A protein surface that mixes charged and nonpolar side chains poses a double problem: a binder must shield the nonpolar groups from water while leaving the polar ones solvated or suitably paired. The target here, an orphan protein from Photobacterium, presents such a surface, built from helix, strand and loop.

Target sequence: MAKYSSHADIYTIARSALTKASKKLADDGFDTDIYCMDGRIRLVIDNNRHQPYEYALQLHKNTDNEQIHLEVMIKNNQQSYLVDGLSEPELIADILSQYKRYRA

The binder is a helical miniprotein of 91 residues, with this starting sequence: HIDYFEVQRGLFEKFAEVLKRFMAYVDEEELKKIFQDPKLYEEALKELGKDQEEVAKYLMKEYGVSEEVAKKLYEQQVNDFLSFQKNDVLN

Modelled complex:
């Protein structure tokens, strides 16, 4: 069974994961903020570089079968991928690992 | 000093309870229709708005934010939820 049993469940998991990841990064001294715009929940980190880092979650509808998926959008490297089936801890880990990779 | 992360965490926890009641009122298929009909969208806003006073009082008590701030935070959370549902293909 897909762990996203409803649109409310998907929103709840996405928002919770971003919030918890943001707090972990803020505890480490990073300047983080979360906001929703254009249908995406965005984690923004001001890293004293030209552009802030952005990790966003949105719903993605597969037009072939009309299934709805959770998709990551990372603005800084124009990367996108599906994160269906990840638990909240796994999603938190993805958020943190993607930022670590960006900083490397 | 008000801890922004704790206010947002508390707001989200209370909003999750609101969503459970809202989804019992509006099923998944009806949720998709609210973005096609302004009257259904307004009804969804009204239904989600029913919990604003209770959530605002909670935020005021637990975190010391003003009533005006608490209500604005709740309104923003409602708009964030609906925006997230509206379009899985915003470019």
């Amino acid at each position: 069974m897909a762990k996203y049993s409803s649109h409310a469940d998907i929103y709840t998991i996405a928002r919770s994961a971003l919030t918890k990841a943001s707090k972990k990064l803020a505890d480490d001294g990073f300047d983080t903020d979360i906001y929703c715009m254009d249908g995406r929940i965005r984690l923004v980190i001001d890293n004293n570089r030209h552009q802030p880092y952005e990790y966003a979650l949105q719903l993605h509808k597969n037009t072939d079968n009309e299934q709805i998926h959770l998709e990551v959008m990372i603005k800084n490297n124009q990367q996108s991928y599906l994160v269906d089936g990840l638990s909240e801890p796994e999603l938190i880990a993805d958020i943190l690992s993607q930022y670590k990779r960006y900083r490397a | 000093h008000i801890d922004y992360f704790e206010v947002q965490r508390g707001l989200f926890e209370k909003f999750a309870e609101v969503l459970k009641r809202f989804m019992a009122y509006v099923d998944e298929e009806e949720l998709k229709k609210i973005f096609q009909d302004p009257k259904l969208y307004e009804e969804a806003l009204k239904e989600l708005g029913k919990d604003q006073e209770e959530v605002a009082k909670y935020l005021m008590k637990e975190y010391g934010v003003s009533e005006e701030v608490a209500k604005k935070l709740y309104e923003q959370q409602v708009n964030d939820f609906l925006s997230f549902q509206k379009n899985d293909v915003l470019n």

Everything said here about structures, outcomes and binding comes from computational prediction rather than measurement. Each candidate carries one change to the binder and is compared with the parent, the best design up to that point.

The first candidate has glutamate in place of Arg9, in helix 1, and the calculation strongly favors it. The starting design has no reliably predicted position on the target, whereas this one settles with Glu9 just grazing target Lys20. So light a contact hardly explains the gain. More plausibly, reversing the charge relieves repulsion from a target helix that bears Arg15, Lys20 and Lys23. The Glu9 design becomes the parent.

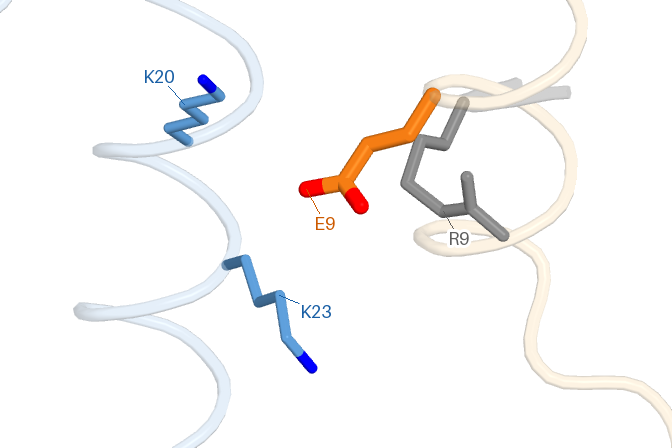
Glutamate in place of binder Arg9, with the old side chain gray, the new one orange, and target Lys20 and Lys23 blue. In every panel, a dashed line is a polar contact in that particular model; the text counts only contacts that most of the models share.

Valine in place of Phe84, in helix 4, is computed to be highly unfavorable. The parent's ring rests against target Ile10, Tyr11, Ile41, Gln58 and Leu59, a largely nonpolar patch. With valine, the binder can no longer be placed with confidence. Valine is also hydrophobic, but it is probably too short to cover the patch, and its β-branching suits a helix less well.

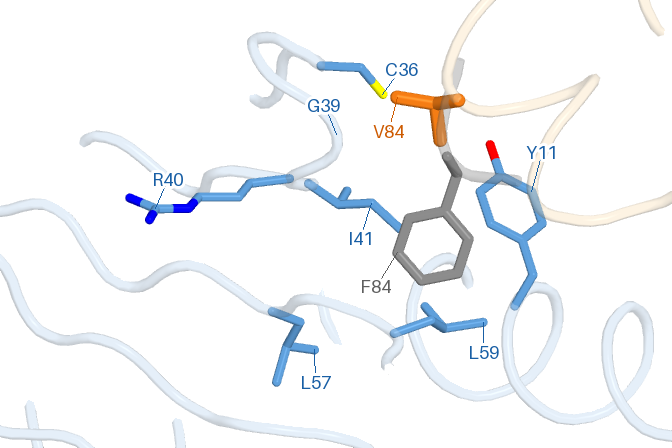
Valine in place of binder Phe84, with target residues including Tyr11, Ile41 and Leu59.

With glutamine in place of Asn87, also in helix 4, the candidate is disfavored. Both amides lie against Gly39 in a target loop, so the contacts do not explain why an extra methylene group is a drawback. Asn87 stays.

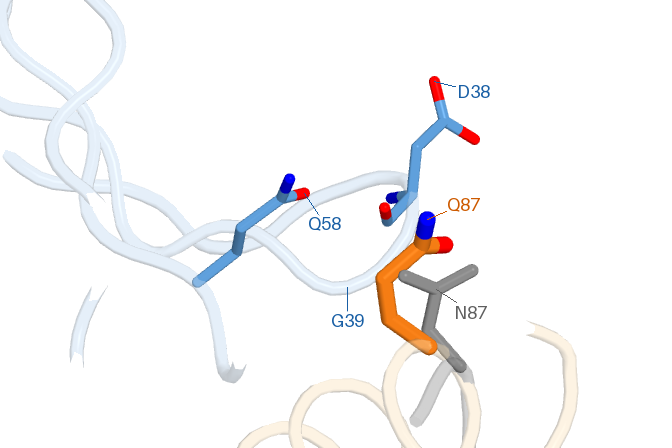
Glutamine in place of binder Asn87, with target Asp38, Gly39 and Gln58.

Aspartate in place of Phe5, in helix 1, is strongly disfavored by the calculation. Phenylalanine leans on target Lys23, whose long hydrocarbon stem can support a ring, but aspartate makes no lasting contact. The binder also shifts: its Glu9 pairs with target Lys23, its Phe12 loses target Thr19 and gains Thr12, and its Asp80 leaves target Tyr11. The ring apparently helps hold the helix in register.

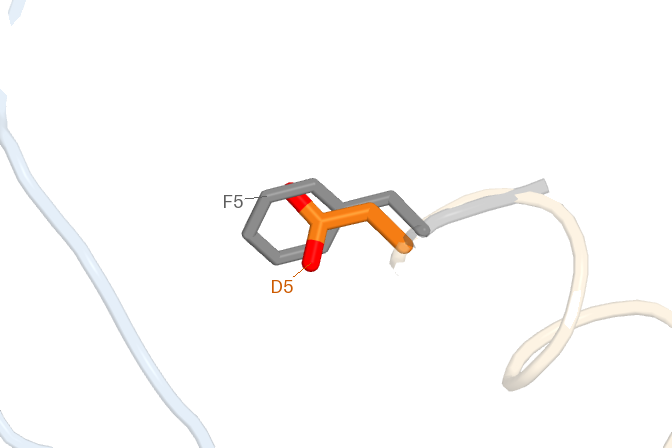
Aspartate in place of binder Phe5, with the old binder laid onto the new pose and no target residue near enough to draw.

The next candidate carries leucine in place of Phe84 and is computed to be very unfavorable. The ring's packing around target Tyr11, Ile41 and Leu59 gives way to an uncertain binding geometry. Leucine is longer than valine and a better helix former, yet this parent seems to depend on the broader surface of phenylalanine.

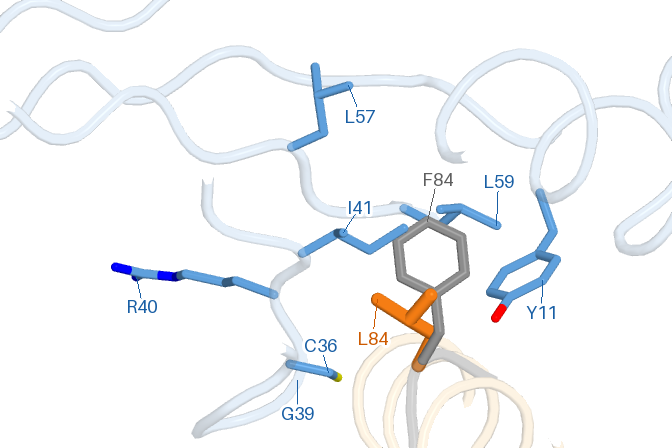
Leucine in place of binder Phe84, with target residues including Tyr11, Ile41 and Leu59.

Tyrosine in place of Phe12, in helix 1, is computed to be favorable. The ring keeps its contacts with target Arg15, Ser16 and Thr19, and the residue now forms hydrogen bonds to Arg15 and Thr19. The added hydroxyl probably helps because it finds polar partners without sacrificing packing. Elsewhere, binder Glu9 settles against target Lys20, and binder Lys32 is no longer close to the like charge of target Lys61. Tyr12 is carried forward.

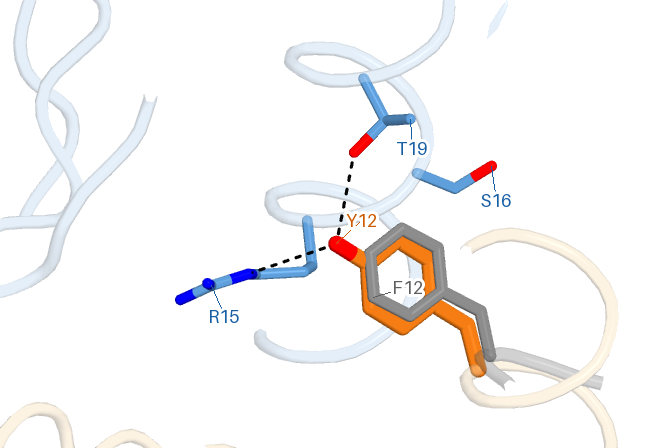
Tyrosine in place of binder Phe12, with target Arg15, Ser16 and Thr19.

For isoleucine in place of Phe81, in helix 4, the computed result is highly unfavorable. Phe81 lies against target Tyr11, and without it no dependable complex is predicted. A compact, branched side chain presumably cannot reproduce the contact between the aromatic rings.

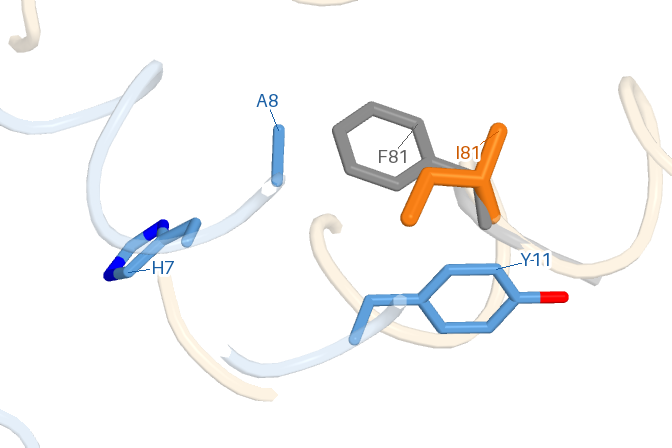
Isoleucine in place of binder Phe81, with target His7, Ala8 and Tyr11.

Phenylalanine in place of Asp88, near the end of helix 4, is favored by the calculation. Aspartate forms a hydrogen bond to target His7 and touches Leu59 and Lys61. The ring gives up that bond but spreads across target His7, Leu59, His60, Lys61 and Ile68, likely burying more nonpolar surface. Binder Gln85 now supplies a hydrogen bond to target His7, while binder Ser83 loses its bond to the backbone of target Gly39. Phe88 joins Glu9 and Tyr12 in the parent.

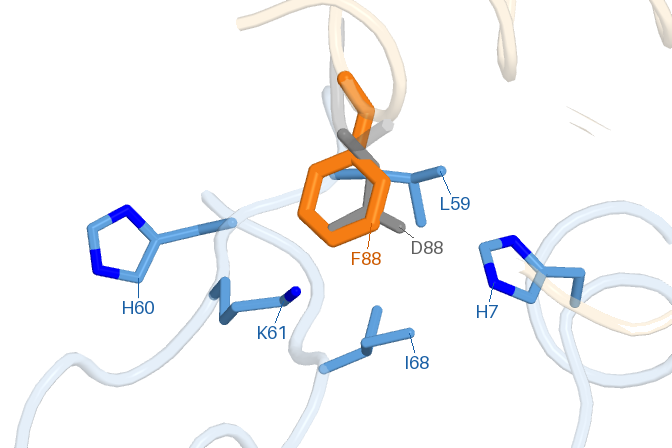
Phenylalanine in place of binder Asp88, with target His7, Leu59, His60, Lys61 and Ile68.

Methionine in place of the binder's Lys20, in helix 1, is computed to be unfavorable. Lysine only brushes target Ala8 and Asp9, and methionine retains just the glancing contact with Ala8. The side chains are similar in length, so the cost may lie in losing a loose electrostatic attraction to target Asp9.

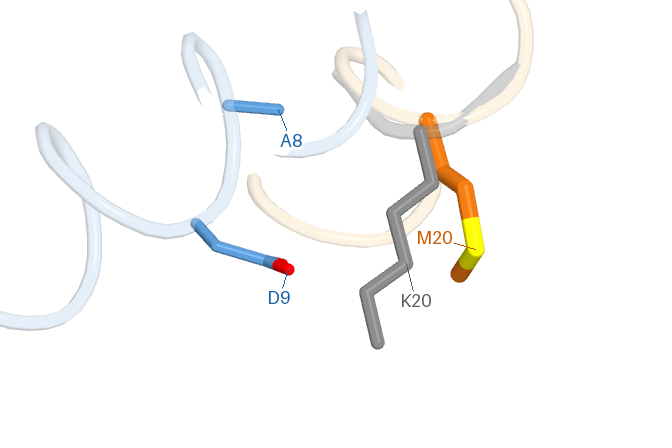
Methionine in place of binder Lys20, with target Ala8 and Asp9.

With glutamine in place of Ser83, in helix 4, the calculation is essentially indifferent. Either residue merely skirts target Cys36, Asp38 and Gly39, suggesting an edge position with room for a longer polar group but little to offer it. The parent keeps serine.

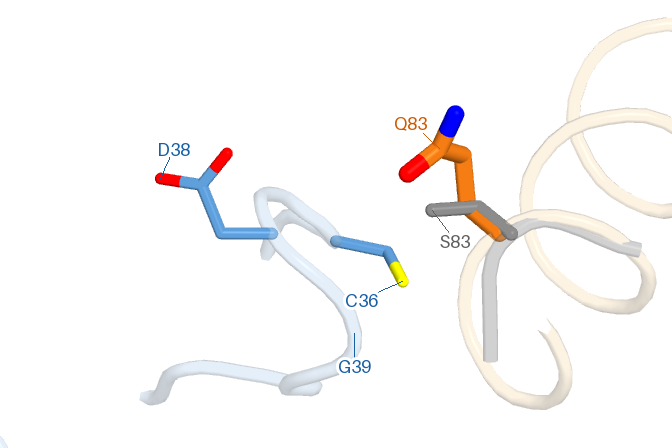
Glutamine in place of binder Ser83, with target Cys36, Asp38 and Gly39.

Glutamate in place of Phe5 is heavily disfavored. In the current parent the ring covers target Ser22, Lys23 and Ala26. Glutamate touches only Lys23 and forms no salt bridge with it, and a new contact between binder Met23 and target Ala8 does not make up the difference. As with aspartate, a complementary charge appears to be a poor exchange for nonpolar packing.

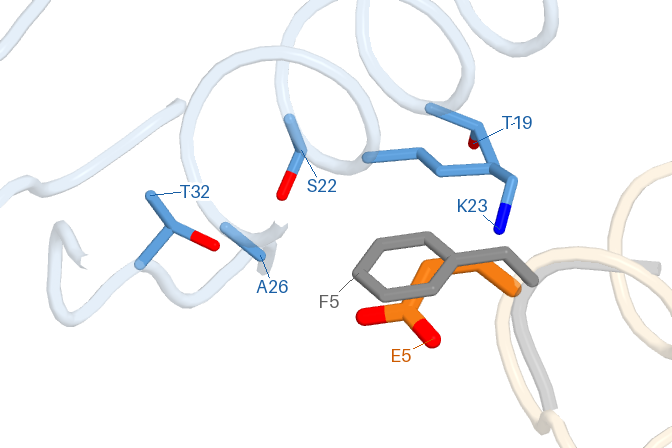
Glutamate in place of binder Phe5, with target residues including Ser22, Lys23 and Ala26.

A candidate with tyrosine in place of Phe84 is computed to be strongly unfavorable. Phenylalanine sits among target Tyr11, Ile41, Gln58 and Leu59, whereas the tyrosine variant has no well-defined placement. The hydroxyl may crowd this patch or shed its water without finding a partner. The same addition is favored at binder position 12, where polar partners are at hand.

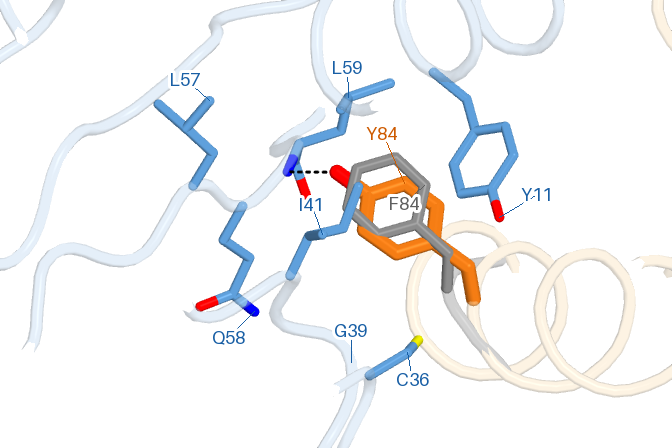
Tyrosine in place of binder Phe84, with target residues including Tyr11, Ile41, Gln58 and Leu59.

Valine in place of the binder's Lys20 is disfavored by a wide margin. The light contacts with target Ala8 and Asp9 disappear, and binder Asp80 loses target Tyr11, although binder Asn87 gains target Gly39. Like methionine, valine removes the positive charge. Its short reach and lower helix propensity may account for the larger penalty.

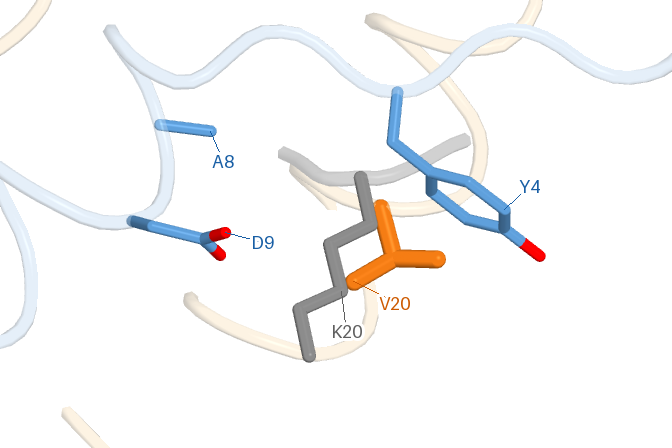
Valine in place of binder Lys20, with target Tyr4, Ala8 and Asp9.

Leucine in place of Phe84, now in the parent bearing Tyr12 and Phe88, is computed to be roughly neutral. Leucine keeps target Ile41 and Leu59 and trades Tyr11 and Gln58 for Gly39 and Arg40. Binder Ser83 and Asn87 also engage target Gly39, while binder Tyr12 loses its hydrogen bond to target Arg15. The contrast with the earlier leucine candidate suggests that an interface better supported elsewhere can tolerate a smaller side chain here, though neither intervening change can be credited alone. Phe84 is retained.

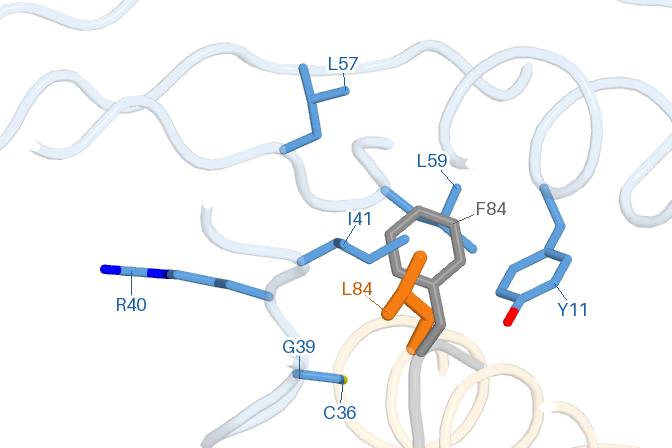
Leucine in place of binder Phe84, with target residues including Gly39, Arg40, Ile41 and Leu59.

Helix 2 receives tryptophan in place of Glu28, a change the calculation strongly disfavors. Glutamate forms a salt bridge with target Lys61, and the indole rests on target His7 instead. The new packing is apparently worth less than the charge pair.

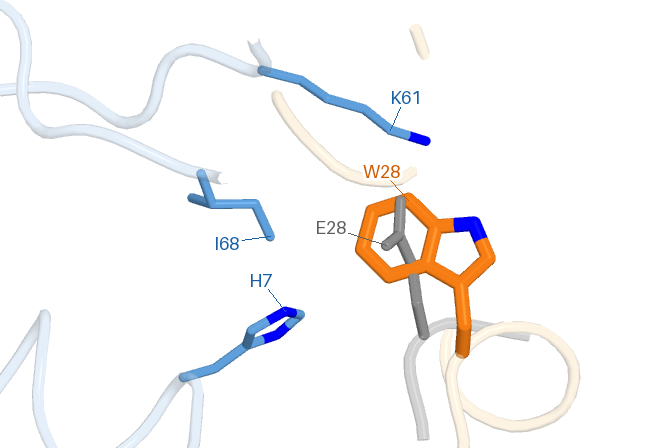
Tryptophan in place of binder Glu28, with target His7, Lys61 and Ile68.

Leucine in place of Glu28 is computed to be very unfavorable. It too exchanges the salt bridge to target Lys61 for contact with His7, and a new pairing of binder Asp3 with target Lys23 does not rescue it. Because nonpolar residues of quite different sizes fare alike, lost charge is a likelier cause than excess bulk.

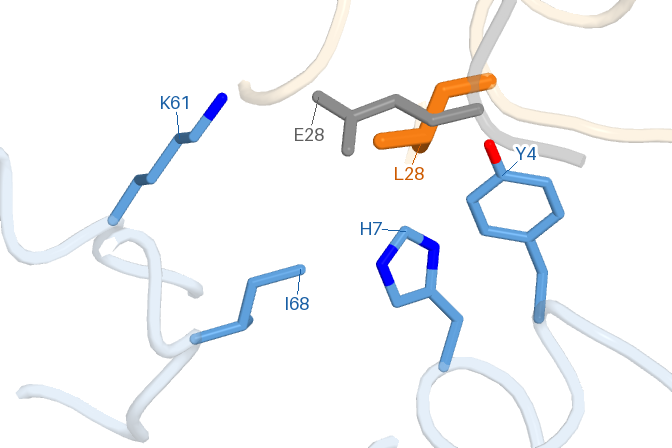
Leucine in place of binder Glu28, with target Tyr4, His7, Lys61 and Ile68.

With glutamate in place of Asp80, in helix 4, the candidate is strongly disfavored. Aspartate touches target Tyr11 and Cys36 and forms a salt bridge with Arg15. Glutamate preserves all of this and adds a hydrogen bond to Tyr11 and packing against Arg15, so the contacts leave the result unexplained. Additional interactions do not guarantee better predicted binding.

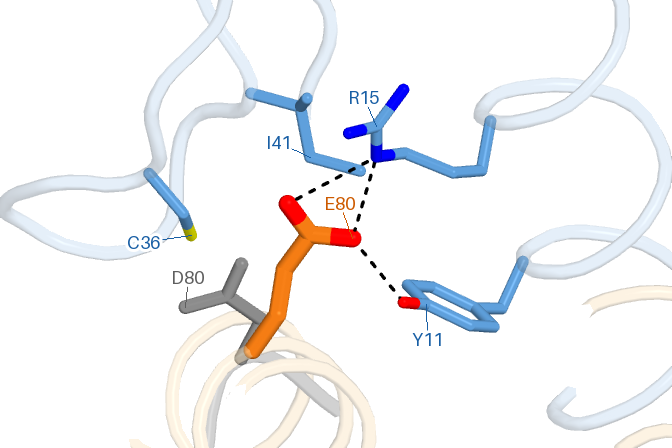
Glutamate in place of binder Asp80, with target Tyr11, Arg15, Cys36 and Ile41.

Leucine in place of Met23, in helix 1, is computed to be unfavorable. Methionine lies against target His7, and leucine reaches both His7 and Ala8. No lost contact accounts for the outcome, though the flexible, unbranched chain may fit more easily.

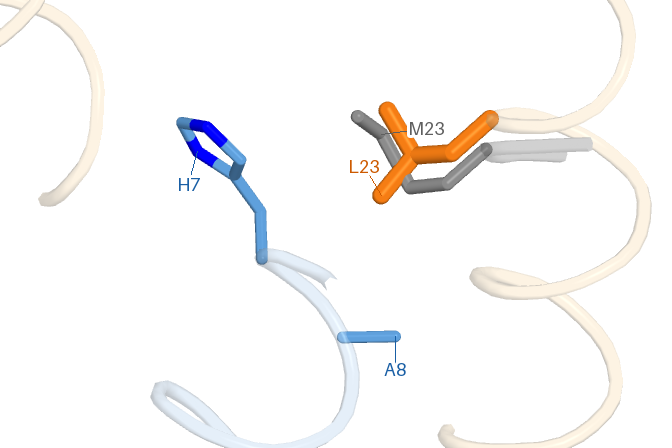
Leucine in place of binder Met23, with target His7 and Ala8.

Histidine in place of Phe5 is heavily disfavored by the calculation. The imidazole keeps target Ser22 and Lys23, forms a hydrogen bond to Ser22 and reaches Thr19, but it loses Ala26. Binder Glu9 also loses its hydrogen bond to target Ser16. Taken with the acidic variants, this suggests that the position needs a large nonpolar surface, which a smaller, polar ring does not provide.

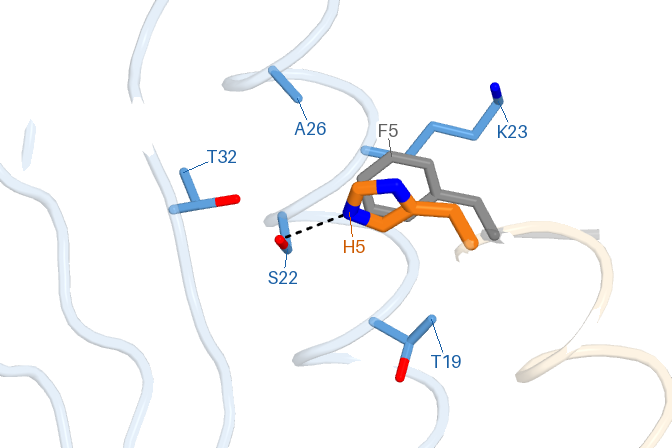
Histidine in place of binder Phe5, with target residues including Thr19, Ser22, Lys23 and Ala26.

The best design of the series combines Glu9, Tyr12 and Phe88. It is computed to be far more favorable than the start, and its interface is predicted with confidence.

Final sequence: HIDYFEVQEGLYEKFAEVLKRFMAYVDEEELKKIFQDPKLYEEALKELGKDQEEVAKYLMKEYGVSEEVAKKLYEQQVNDFLSFQKNFVLN

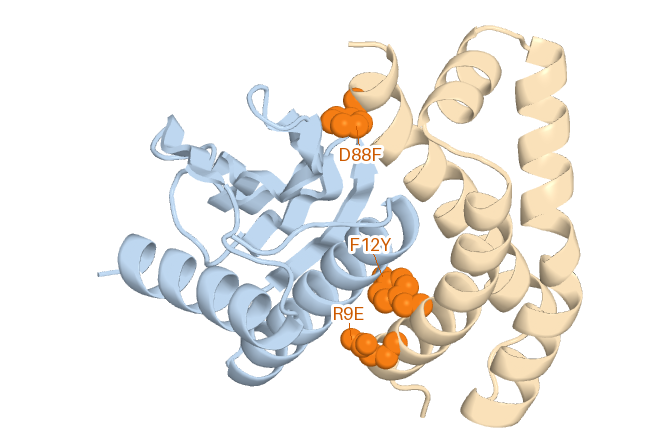
The whole final complex, with the target pale blue, the binder pale orange, and the side chains that differ from the start as orange spheres.

The predictions favor a binder that covers the target's nonpolar surface with rings from helix 4: Phe81 on target Tyr11, Phe84 among target Tyr11, Ile41 and Leu59, and Phe88 across target His7, Leu59 and Ile68. Helix 1 contributes Phe5, against target Ser22, Lys23 and Ala26, and Tyr12, whose hydroxyl suits target Arg15 and Thr19. Binder Phe15, Ala16 and Leu19 add packing, and binder Gln77 and Gln85 add hydrogen bonds, although no candidate tests their importance.

Around these rings, the predictions favor complementary charge: binder Glu9 near target Lys20, binder Glu28 paired with target Lys61, binder Asp80 paired with target Arg15, and binder Lys20 near target Asp9. Binder position 83 accepts serine or glutamine, and position 84 tolerates leucine only in the later parent.

The predictions argue against giving the binder arginine at position 9, acidic residues or histidine at 5, nonpolar replacements for the charges at 20 and 28, β-branched residues at 81 and 84, or a ring hydroxyl at 84. Even conservative replacements for binder Met23, Asp80 and Asn87 are disfavored, so this target appears to select side chains for length and shape as well as chemical class.